User: One tyrosine stands out on a strand of my target, an archaeal DUF4258 domain-containing protein, with several residues of a nanobody gathered around it.

Target: MNIRLSQETPKGKYLEVDCENQLVQIIFTWHSLDAIEDYEMTLENILNYLLYPEEVVKGHANRYIAHRRLNHHLARVVYEYDGRNVIVITFYISYVNRYFREGKYEDKILS

Starting nanobody: DVQLVESGGGLVQPGGSLRLSCAASESLSTFFAMAWYRQGPGEQRELVAVIITRRVTVYADSVKGRFTISRDNAKNMVYLLMSNLRPEDTAVYYCNRLDQEPWGQGTQVTVSS

Predicted starting complex, target first:
């Protein structure tokens, strides 16, 4: 993947990312940027998890969660999609056993 | 506004196959996710399959193992290959950008002996 454009906006950081001949428009909310920093991760780390997840599960309301395993931990990228922009709401890391068991159970709709 | 045109529906016998197609008025390379939905008579529209980028696919339990969603960015098309069709698959099928306006007119699939 390759970041073509990065801009600050009132909502957060707007990116245009080339991914396998697709142009993906992404907004990182200011909250999500703070979460990434708190976990001492890079924006490119989160983009990798968002664009190349091992599974996607449906969260509450209009939210989706991209999962990526990191050893015994699970990276969880929470986002919404409005048909044009991917809006990254937050990010956090959990233990695989806690949510991967739920992810296995919840693969019915998104995986 | 993005326009979506579904086609490929028809009448088919139980156990048969159909391939549905969806053409978009904009390049598919700009859509993170595409989905197929269906709506039977008097029913709410339900999610059938999702493709995220070109790699991750997710299916409703009722169609898993029988239906395959795919996309061809060069042809600007999304497909739903339906196999081993059953009468309960009878519905109007819609492609969409994951529950976003506008919706197309859909394509009718009727499974009947």
């Amino acid at each position: 993947m390759n970041i073509r454009l990065s801009q600050e906006t009132p909502k957060g950081k707007y990116l245009e990312v080339d991914c396998e001949n697709q142009l993906v428009q992404i907004i990182f909310t200011w909250h999500s940027l703070d979460a990434i920093e708190d976990y001492e991760m890079t924006l490119e780390n989160i983009l990798n998890y968002l664009l190349y997840p091992e599974e996607v599960v449906k969260g509450h309301a209009n939210r989706y969660i991209a999962h990526r395993r990191l050893n015994h931990h699970l990276a969880r990228v929470v986002y919404e999609y409005d048909g044009r922009n991917v809006i990254v709401i937050t990010f956090y890391i959990s233990y695989v056993n806690r949510y991967f068991r739920e992810g296995k159970y919840e693969d019915k709709i998104l995986s | 506004d993005v326009q979506l045109v579904e086609s490929g529906g028809g009448l088919v016998q139980p156990g048969g196959s159909l391939r549905l197609s969806c053409a978009a008025s904009e390049s598919l390379s700009t859509f993170f996710a595409m989905a197929w939905y269906r709506q039977g008579p008097g029913e709410q529209r339900e999610l059938v399959a999702v493709i995220i980028t070109r790699r991750v696919t997710v299916y409703a339990d009722s169609v898993k193992g029988r239906f395959t969603i795919s996309r061809d960015n060069a042809k600007n098309m999304v497909y739903l290959l339906m196999s081993n069709l059953r009468p309960e698959d009878t519905a109007v099928y819609y492609c969409n950008r994951l529950d976003q306006e506008p919706w197309g007119q859909g394509t009718q699939v009727t499974v009947s002996s």

Advisor: That is the target's Tyr81, which meets the binder's Phe32, Ala33 and Leu98. Numbering runs sequentially along each chain, with no antibody scheme. All structures and outcomes here come from computation, not experiment. Each trial changes binder residues in the baseline, the best design so far; the partners they touch belong to the target.

User: Ile52 in CDR2 rests against the target's Val56. Is Ile52 to Pro predicted to bind more strongly, more weakly or the same?

Advisor: Much more weakly, and no reliable pose emerges. Proline restricts the backbone and lacks an amide hydrogen, so it may distort CDR2.

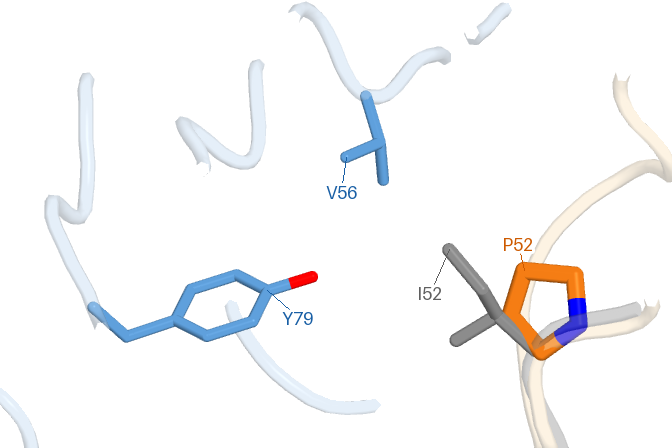
Ile52 to Pro, overlaid on the earlier pose, with the old side chain gray, the new one orange and target Val56 and Tyr79 blue. Only one of the repeated predictions is pictured each time, with dashes for its possible hydrogen bonds; only those that persist from model to model count as bonds in the text.

User: Arg54 in CDR2 only grazes the target's Glu20 and Gln22. Would Arg54 to Leu mature affinity?

Advisor: Yes, predicted affinity improves, and Leu54 joins the baseline. It packs against Gln22, suggesting that a compact nonpolar group serves better here than a loosely engaged charge.

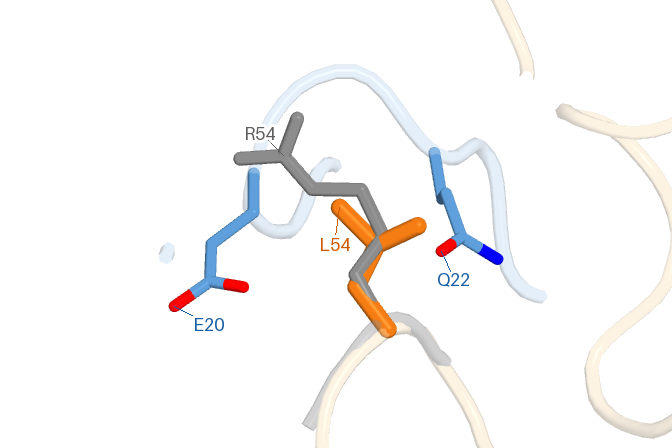
Arg54 to Leu near target Glu20 and Gln22.

User: Ser29 in CDR1 shares a backbone hydrogen bond with target Leu23, and Thr53 in CDR2 brushes Gln22 and Leu51. Is Ser29 to Arg with Thr53 to Gly an upgrade?

Advisor: Yes, a predicted upgrade, and both carry forward. Arg29 keeps the backbone bond, lies against Asn21 and Gln22, and forms a salt bridge with Asp18, despite the target's nearby Arg4. Gly53 hardly touches Gln22, while binder Asn73 gains a hydrogen bond to Asn21's backbone. The salt bridge plausibly helps, but neither change is tested alone.

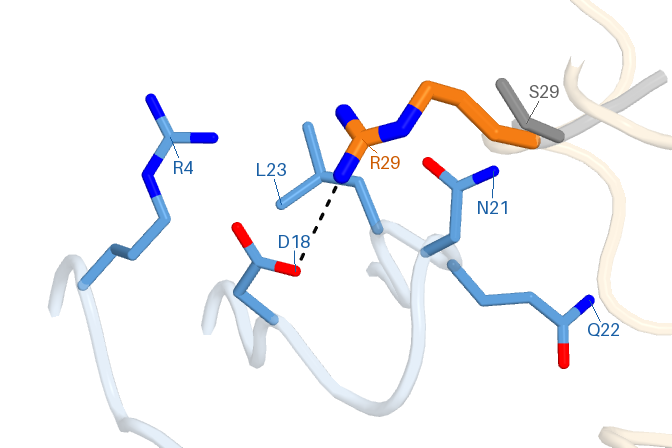
Ser29 to Arg among target Arg4, Asp18, Asn21, Gln22 and Leu23.

User: Phe32 in CDR1 nestles among target Val24, Tyr79, Tyr81 and Val86, its backbone bonded to Tyr81. Arg55 in CDR2 forms a salt bridge with Glu20. Stronger, weaker or unchanged with Phe32 to Met and Arg55 to Lys?

Advisor: Far weaker, by prediction. Met32 reaches Leu50 but loses Tyr79, and Lys55 gives up the salt bridge despite keeping the charge. Either loss could be responsible.

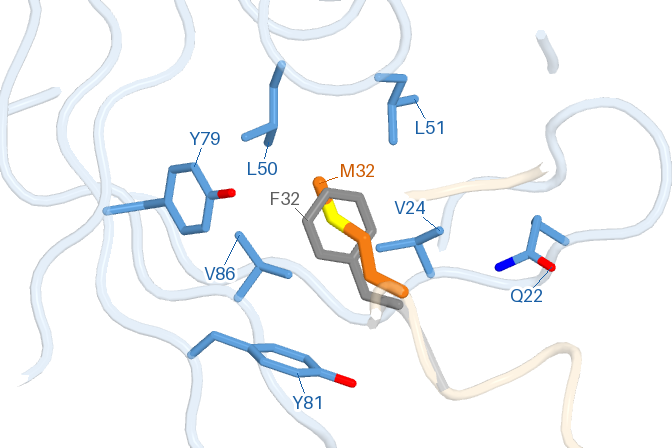
Phe32 to Met among target Val24, Leu50, Tyr79, Tyr81 and Val86.

User: Take Phe32 to Leu in that pocket, Gly53 to Tyr beside target Gln22, and Gln100 to His in CDR3, where glutamine touches Asp82 and bonds to Tyr81's backbone. Does affinity mature?

Advisor: No, modelled affinity erodes sharply. Without a dependable pose, the contacts cannot say which change is at fault.

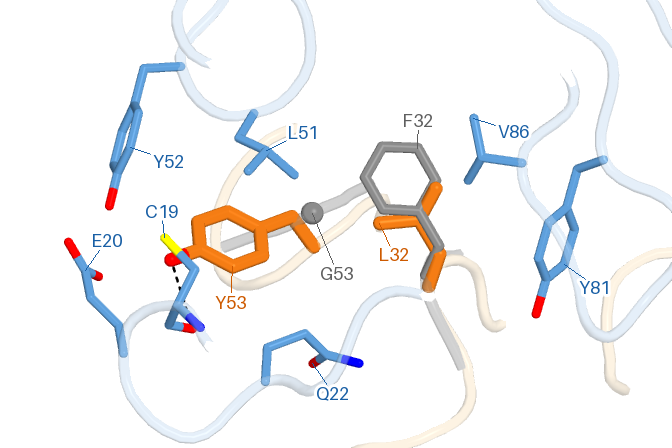
Phe32 to Leu and Gly53 to Tyr near target Gln22, Leu51, Tyr81 and Val86.

User: Arg29 pairs with target Asp18, the backbone of Phe31 in CDR1 bonds to Gln22, and Leu98 in CDR3 contacts Tyr64 and Tyr81. Are Arg29 to Ser, Phe31 to Leu and Leu98 to Phe an upgrade together?

Advisor: No, a large predicted downgrade. Leu31 and Phe98 keep their predecessors' contacts, but Ser29 retains only the Leu23 bond. Elsewhere, the salt bridge from binder Glu26 to target Arg84 disappears, as does packing by binder Leu47 and Leu54. Losing Arg29 is a plausible cause, though not isolated.

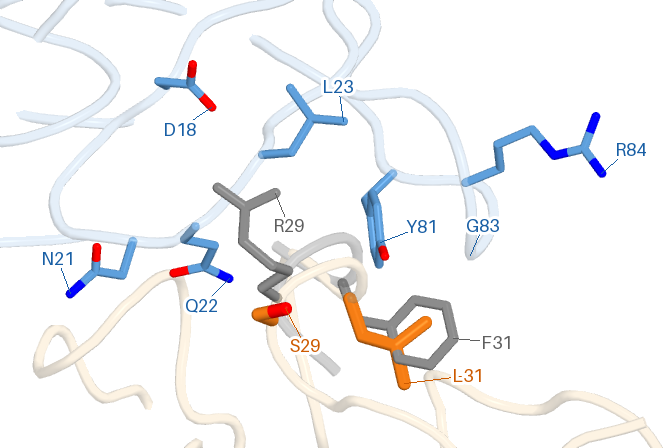
Arg29 to Ser and Phe31 to Leu near target Asp18, Gln22, Leu23 and Tyr81.

User: How would you class Arg29 to Ser with Arg55 to Leu, at the binder's links to target Asp18 and Glu20?

Advisor: As a much weaker binder in the model. Both salt bridges vanish, and Leu55 finds no stable partner. This acidic stretch probably favors positive side chains.

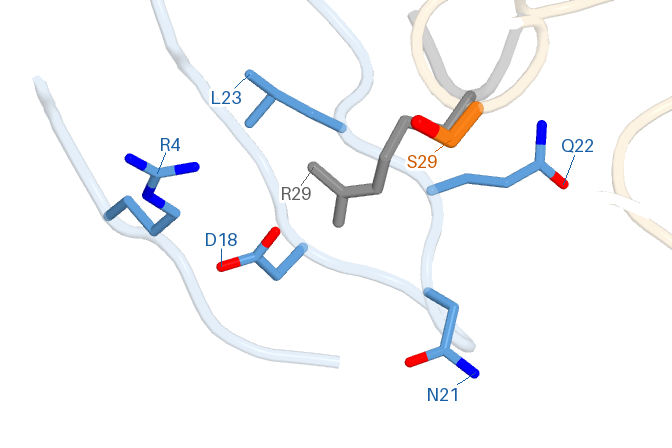
Arg29 to Ser near target Arg4, Asp18, Asn21, Gln22 and Leu23.

User: Thr30 in CDR1 leans on target Leu23, Phe32 occupies its pocket, and Tyr59 in CDR2 skims Leu110. Would Thr30 to Ser, Phe32 to Leu and Tyr59 to Asp be affinity-maturing?

Advisor: No, computed affinity falls steeply. Ser30 loosens from Leu23, Leu32 misses Tyr79, and Asp59 holds nothing. Binder Leu47, Leu54 and Val58 also lose contacts. Thinner packing may explain it, with no single change singled out.

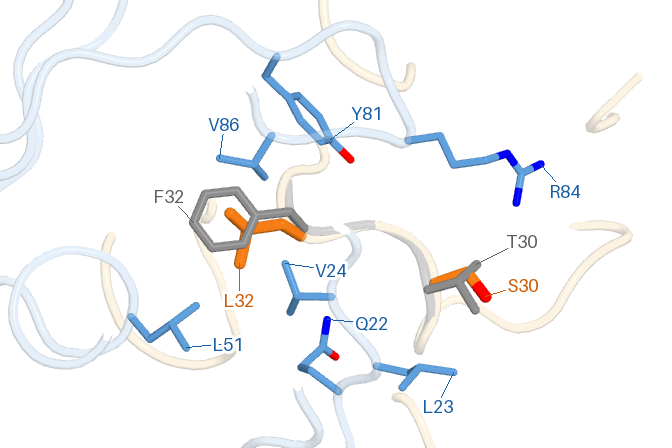
Phe32 to Leu and Thr30 to Ser near target Leu23, Val24, Tyr81 and Val86.

User: In the current baseline, Leu54 packs against target Glu20 and Gln22, its backbone bonded to the latter. Is Leu54 to Ala an upgrade alongside Phe32 to Ile in the pocket?

Advisor: No, the prediction is a severe downgrade, with no trustworthy pose. Both side chains shrink, which could leave gaps.

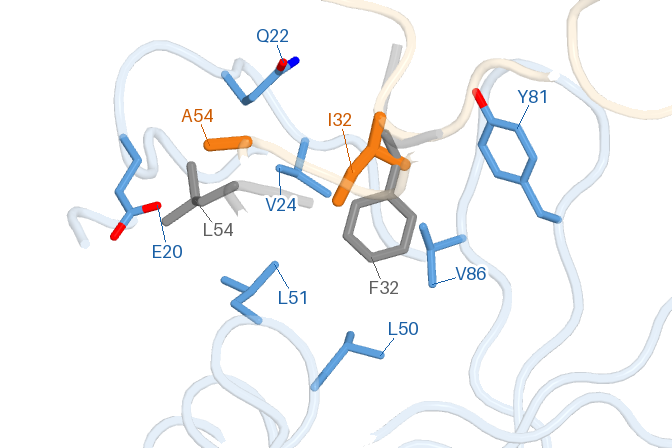
Phe32 to Ile and Leu54 to Ala near target Glu20, Gln22, Val24 and Tyr81.

User: And Phe32 to Ile alone, beside the target's two valines and two tyrosines: stronger, weaker or no change?

Advisor: Predicted binding is far weaker, again without a credible pose, so this change suffices for a large loss. A short, branched side chain probably cannot fill the space as the flat ring does.

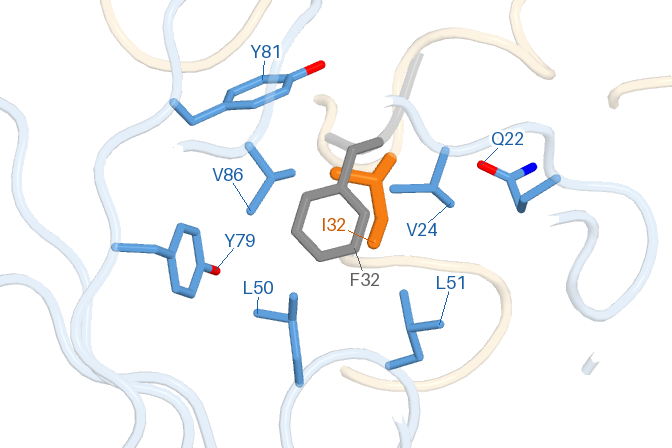
Phe32 to Ile among target Val24, Tyr79, Tyr81 and Val86.

User: Does Leu54 to His, against target Glu20 and Gln22, mature affinity?

Advisor: No, it is expected to erode it. His54 still touches Gln22 and bonds to Glu20's backbone, but loses the packing on Glu20 and the bond to Gln22. As with arginine, a polar side chain seems less suitable than leucine.

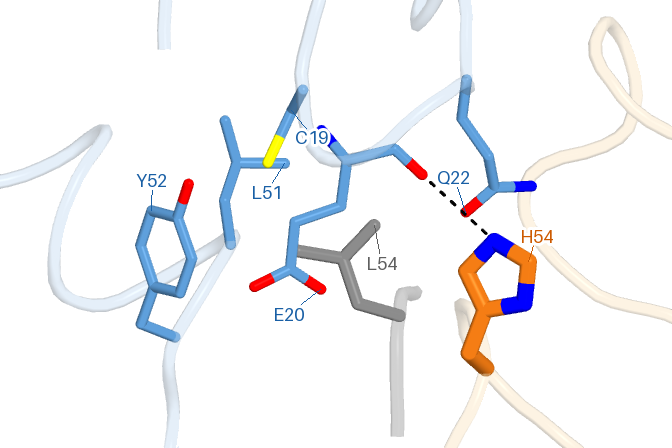
Leu54 to His near target Glu20, Gln22 and Leu51.

User: Tyr59 skims target Leu110. In CDR3, Arg97 packs and bonds to the backbone at Gly83, close to Arg84, while Leu98 contacts Tyr64 and Tyr81. Is Tyr59 to Asn with Arg97 to Thr and Leu98 to Gly an upgrade?

Advisor: Yes, a modelled upgrade, and all three enter the baseline. Asn59 and Gly98 make no lasting contacts, and Thr97 only grazes Tyr81 and Gly83. However, binder Ile52 now reaches Tyr64, Leu47 moves from Leu110 to Lys58, and Arg29 bonds to Asn21's backbone, although the Glu26 salt bridge and Leu54's packing on Glu20 lapse. Less repulsion from Arg84 and a slimmer CDR3 may let the binder settle better.

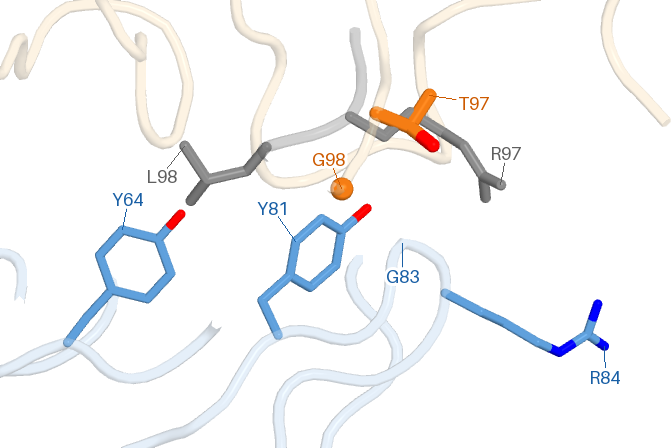
Arg97 to Thr and Leu98 to Gly near target Tyr64, Tyr81, Gly83 and Arg84.

User: Ala33 in CDR1 sits against target Tyr81. Where does Ala33 to Asn fall: stronger, weaker or unchanged?

Advisor: Weaker, the prediction says. Asn33 keeps Tyr81 and adds a hydrogen bond to Tyr64. Binder Phe32 and Leu54 gain contacts, while Val58 loses target Val56. The contacts don't readily explain the decline; burying a polar amide may cost more than its bond repays.

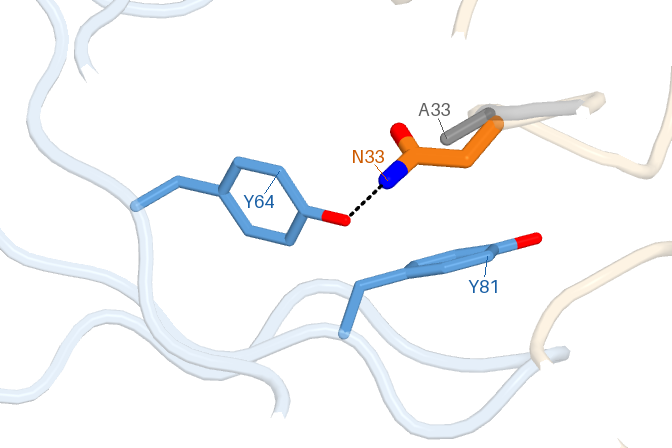
Ala33 to Asn between target Tyr64 and Tyr81.

User: Would Thr30 to Tyr, against target Leu23, mature affinity together with Phe32 to Met in the pocket?

Advisor: No, predicted affinity drops heavily. Tyr30 still meets Leu23, but Met32 lacks the Tyr79 contact, and binder Val58 leaves target Val56. This fits a need for the ring at position 32, though Tyr30 may contribute.

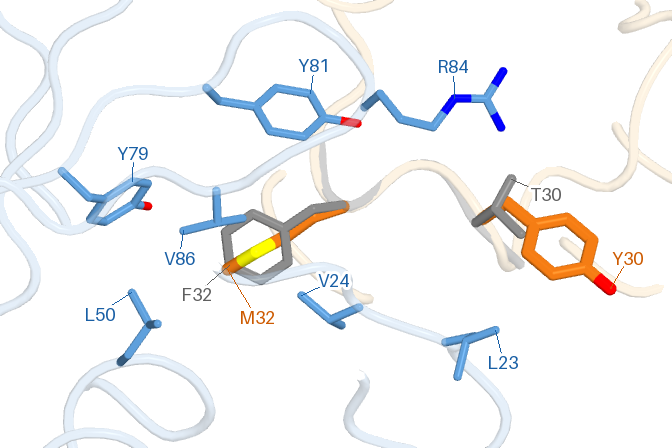
Phe32 to Met and Thr30 to Tyr near target Leu23, Val24, Tyr79 and Tyr81.

User: Thr97 just brushes target Tyr81 and Gly83, and Gly98 has no steady partner. Is Thr97 to Arg with Gly98 to Leu an upgrade?

Advisor: No, a computed downgrade. Their former contacts return, as does the Glu26 salt bridge, but Arg97 again approaches target Arg84. Since Asn59 stays, the Thr97 and Gly98 pair is beneficial in the model, though their separate shares are unknown. More contacts need not mean a better fit.

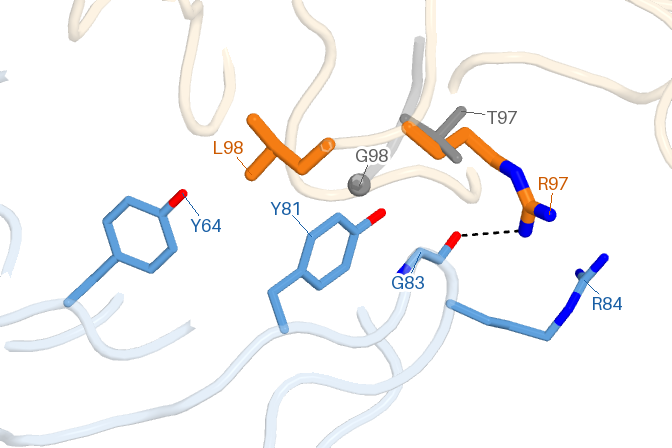
Thr97 to Arg and Gly98 to Leu near target Tyr64, Tyr81, Gly83 and Arg84.

User: Phe31 bonds to target Gln22 through its backbone. Stronger, weaker or unchanged with Phe31 to Tyr?

Advisor: Essentially no predicted change, so the baseline keeps Phe31. The bond persists, presumably because it doesn't depend on the ring's substituents.

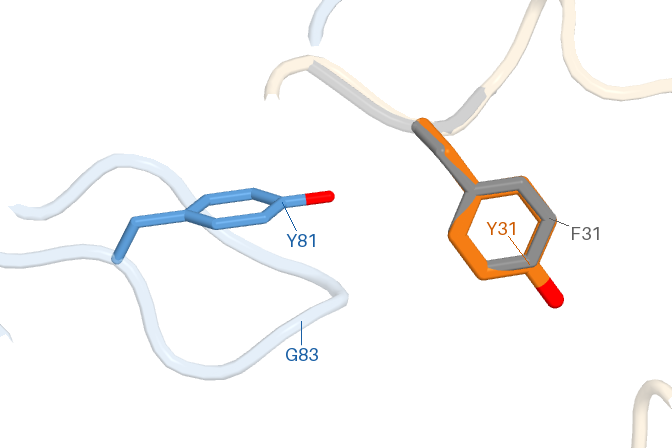
Phe31 to Tyr near target Tyr81 and Gly83.

User: Which design is best overall, and what does this target want?

Advisor: The best carries Ser29 to Arg, Thr53 to Gly, Arg54 to Leu, Tyr59 to Asn, Arg97 to Thr and Leu98 to Gly. It is predicted to bind far better than the start, with a confidently modelled interface.

Best design: DVQLVESGGGLVQPGGSLRLSCAASESLRTFFAMAWYRQGPGEQRELVAVIIGLRVTVNADSVKGRFTISRDNAKNMVYLLMSNLRPEDTAVYYCNTGDQEPWGQGTQVTVSS

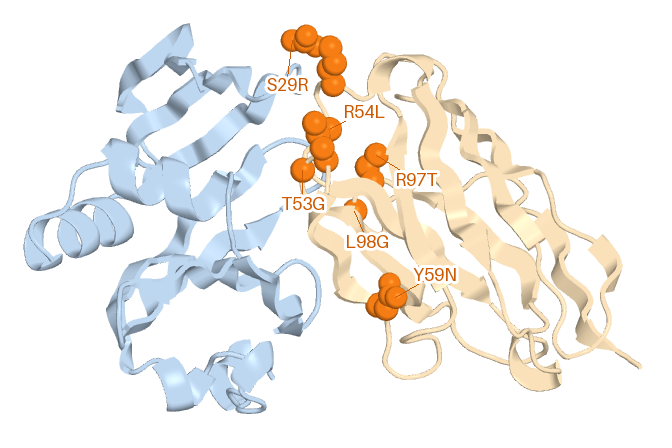
The final complex, with the target pale blue, the binder pale orange and side chains that differ from the start as orange spheres.

The predictions favor an interface built on CDR1 and CDR2. Binder Phe32 supplies an aromatic ring to the target's Val24, Tyr79, Tyr81 and Val86, with small Ala33 beside it, while backbone bonds from positions 29 and 31 hold Leu23 and Gln22. Arginines at 29 and 55 complement target Asp18 and Glu20. Nonpolar Ile52 covers target Val56 and Tyr64, and Leu54 covers Gln22. In CDR3, the small, uncharged pair Thr97 and Gly98 is preferred.

They disfavor proline at 52, asparagine at 33, arginine or histidine at 54, removing both salt-bridging arginines, and the bulky Arg97 and Leu98 pair near target Arg84. Every design that replaces Phe32 fares far worse in the model, although only isoleucine is tested alone.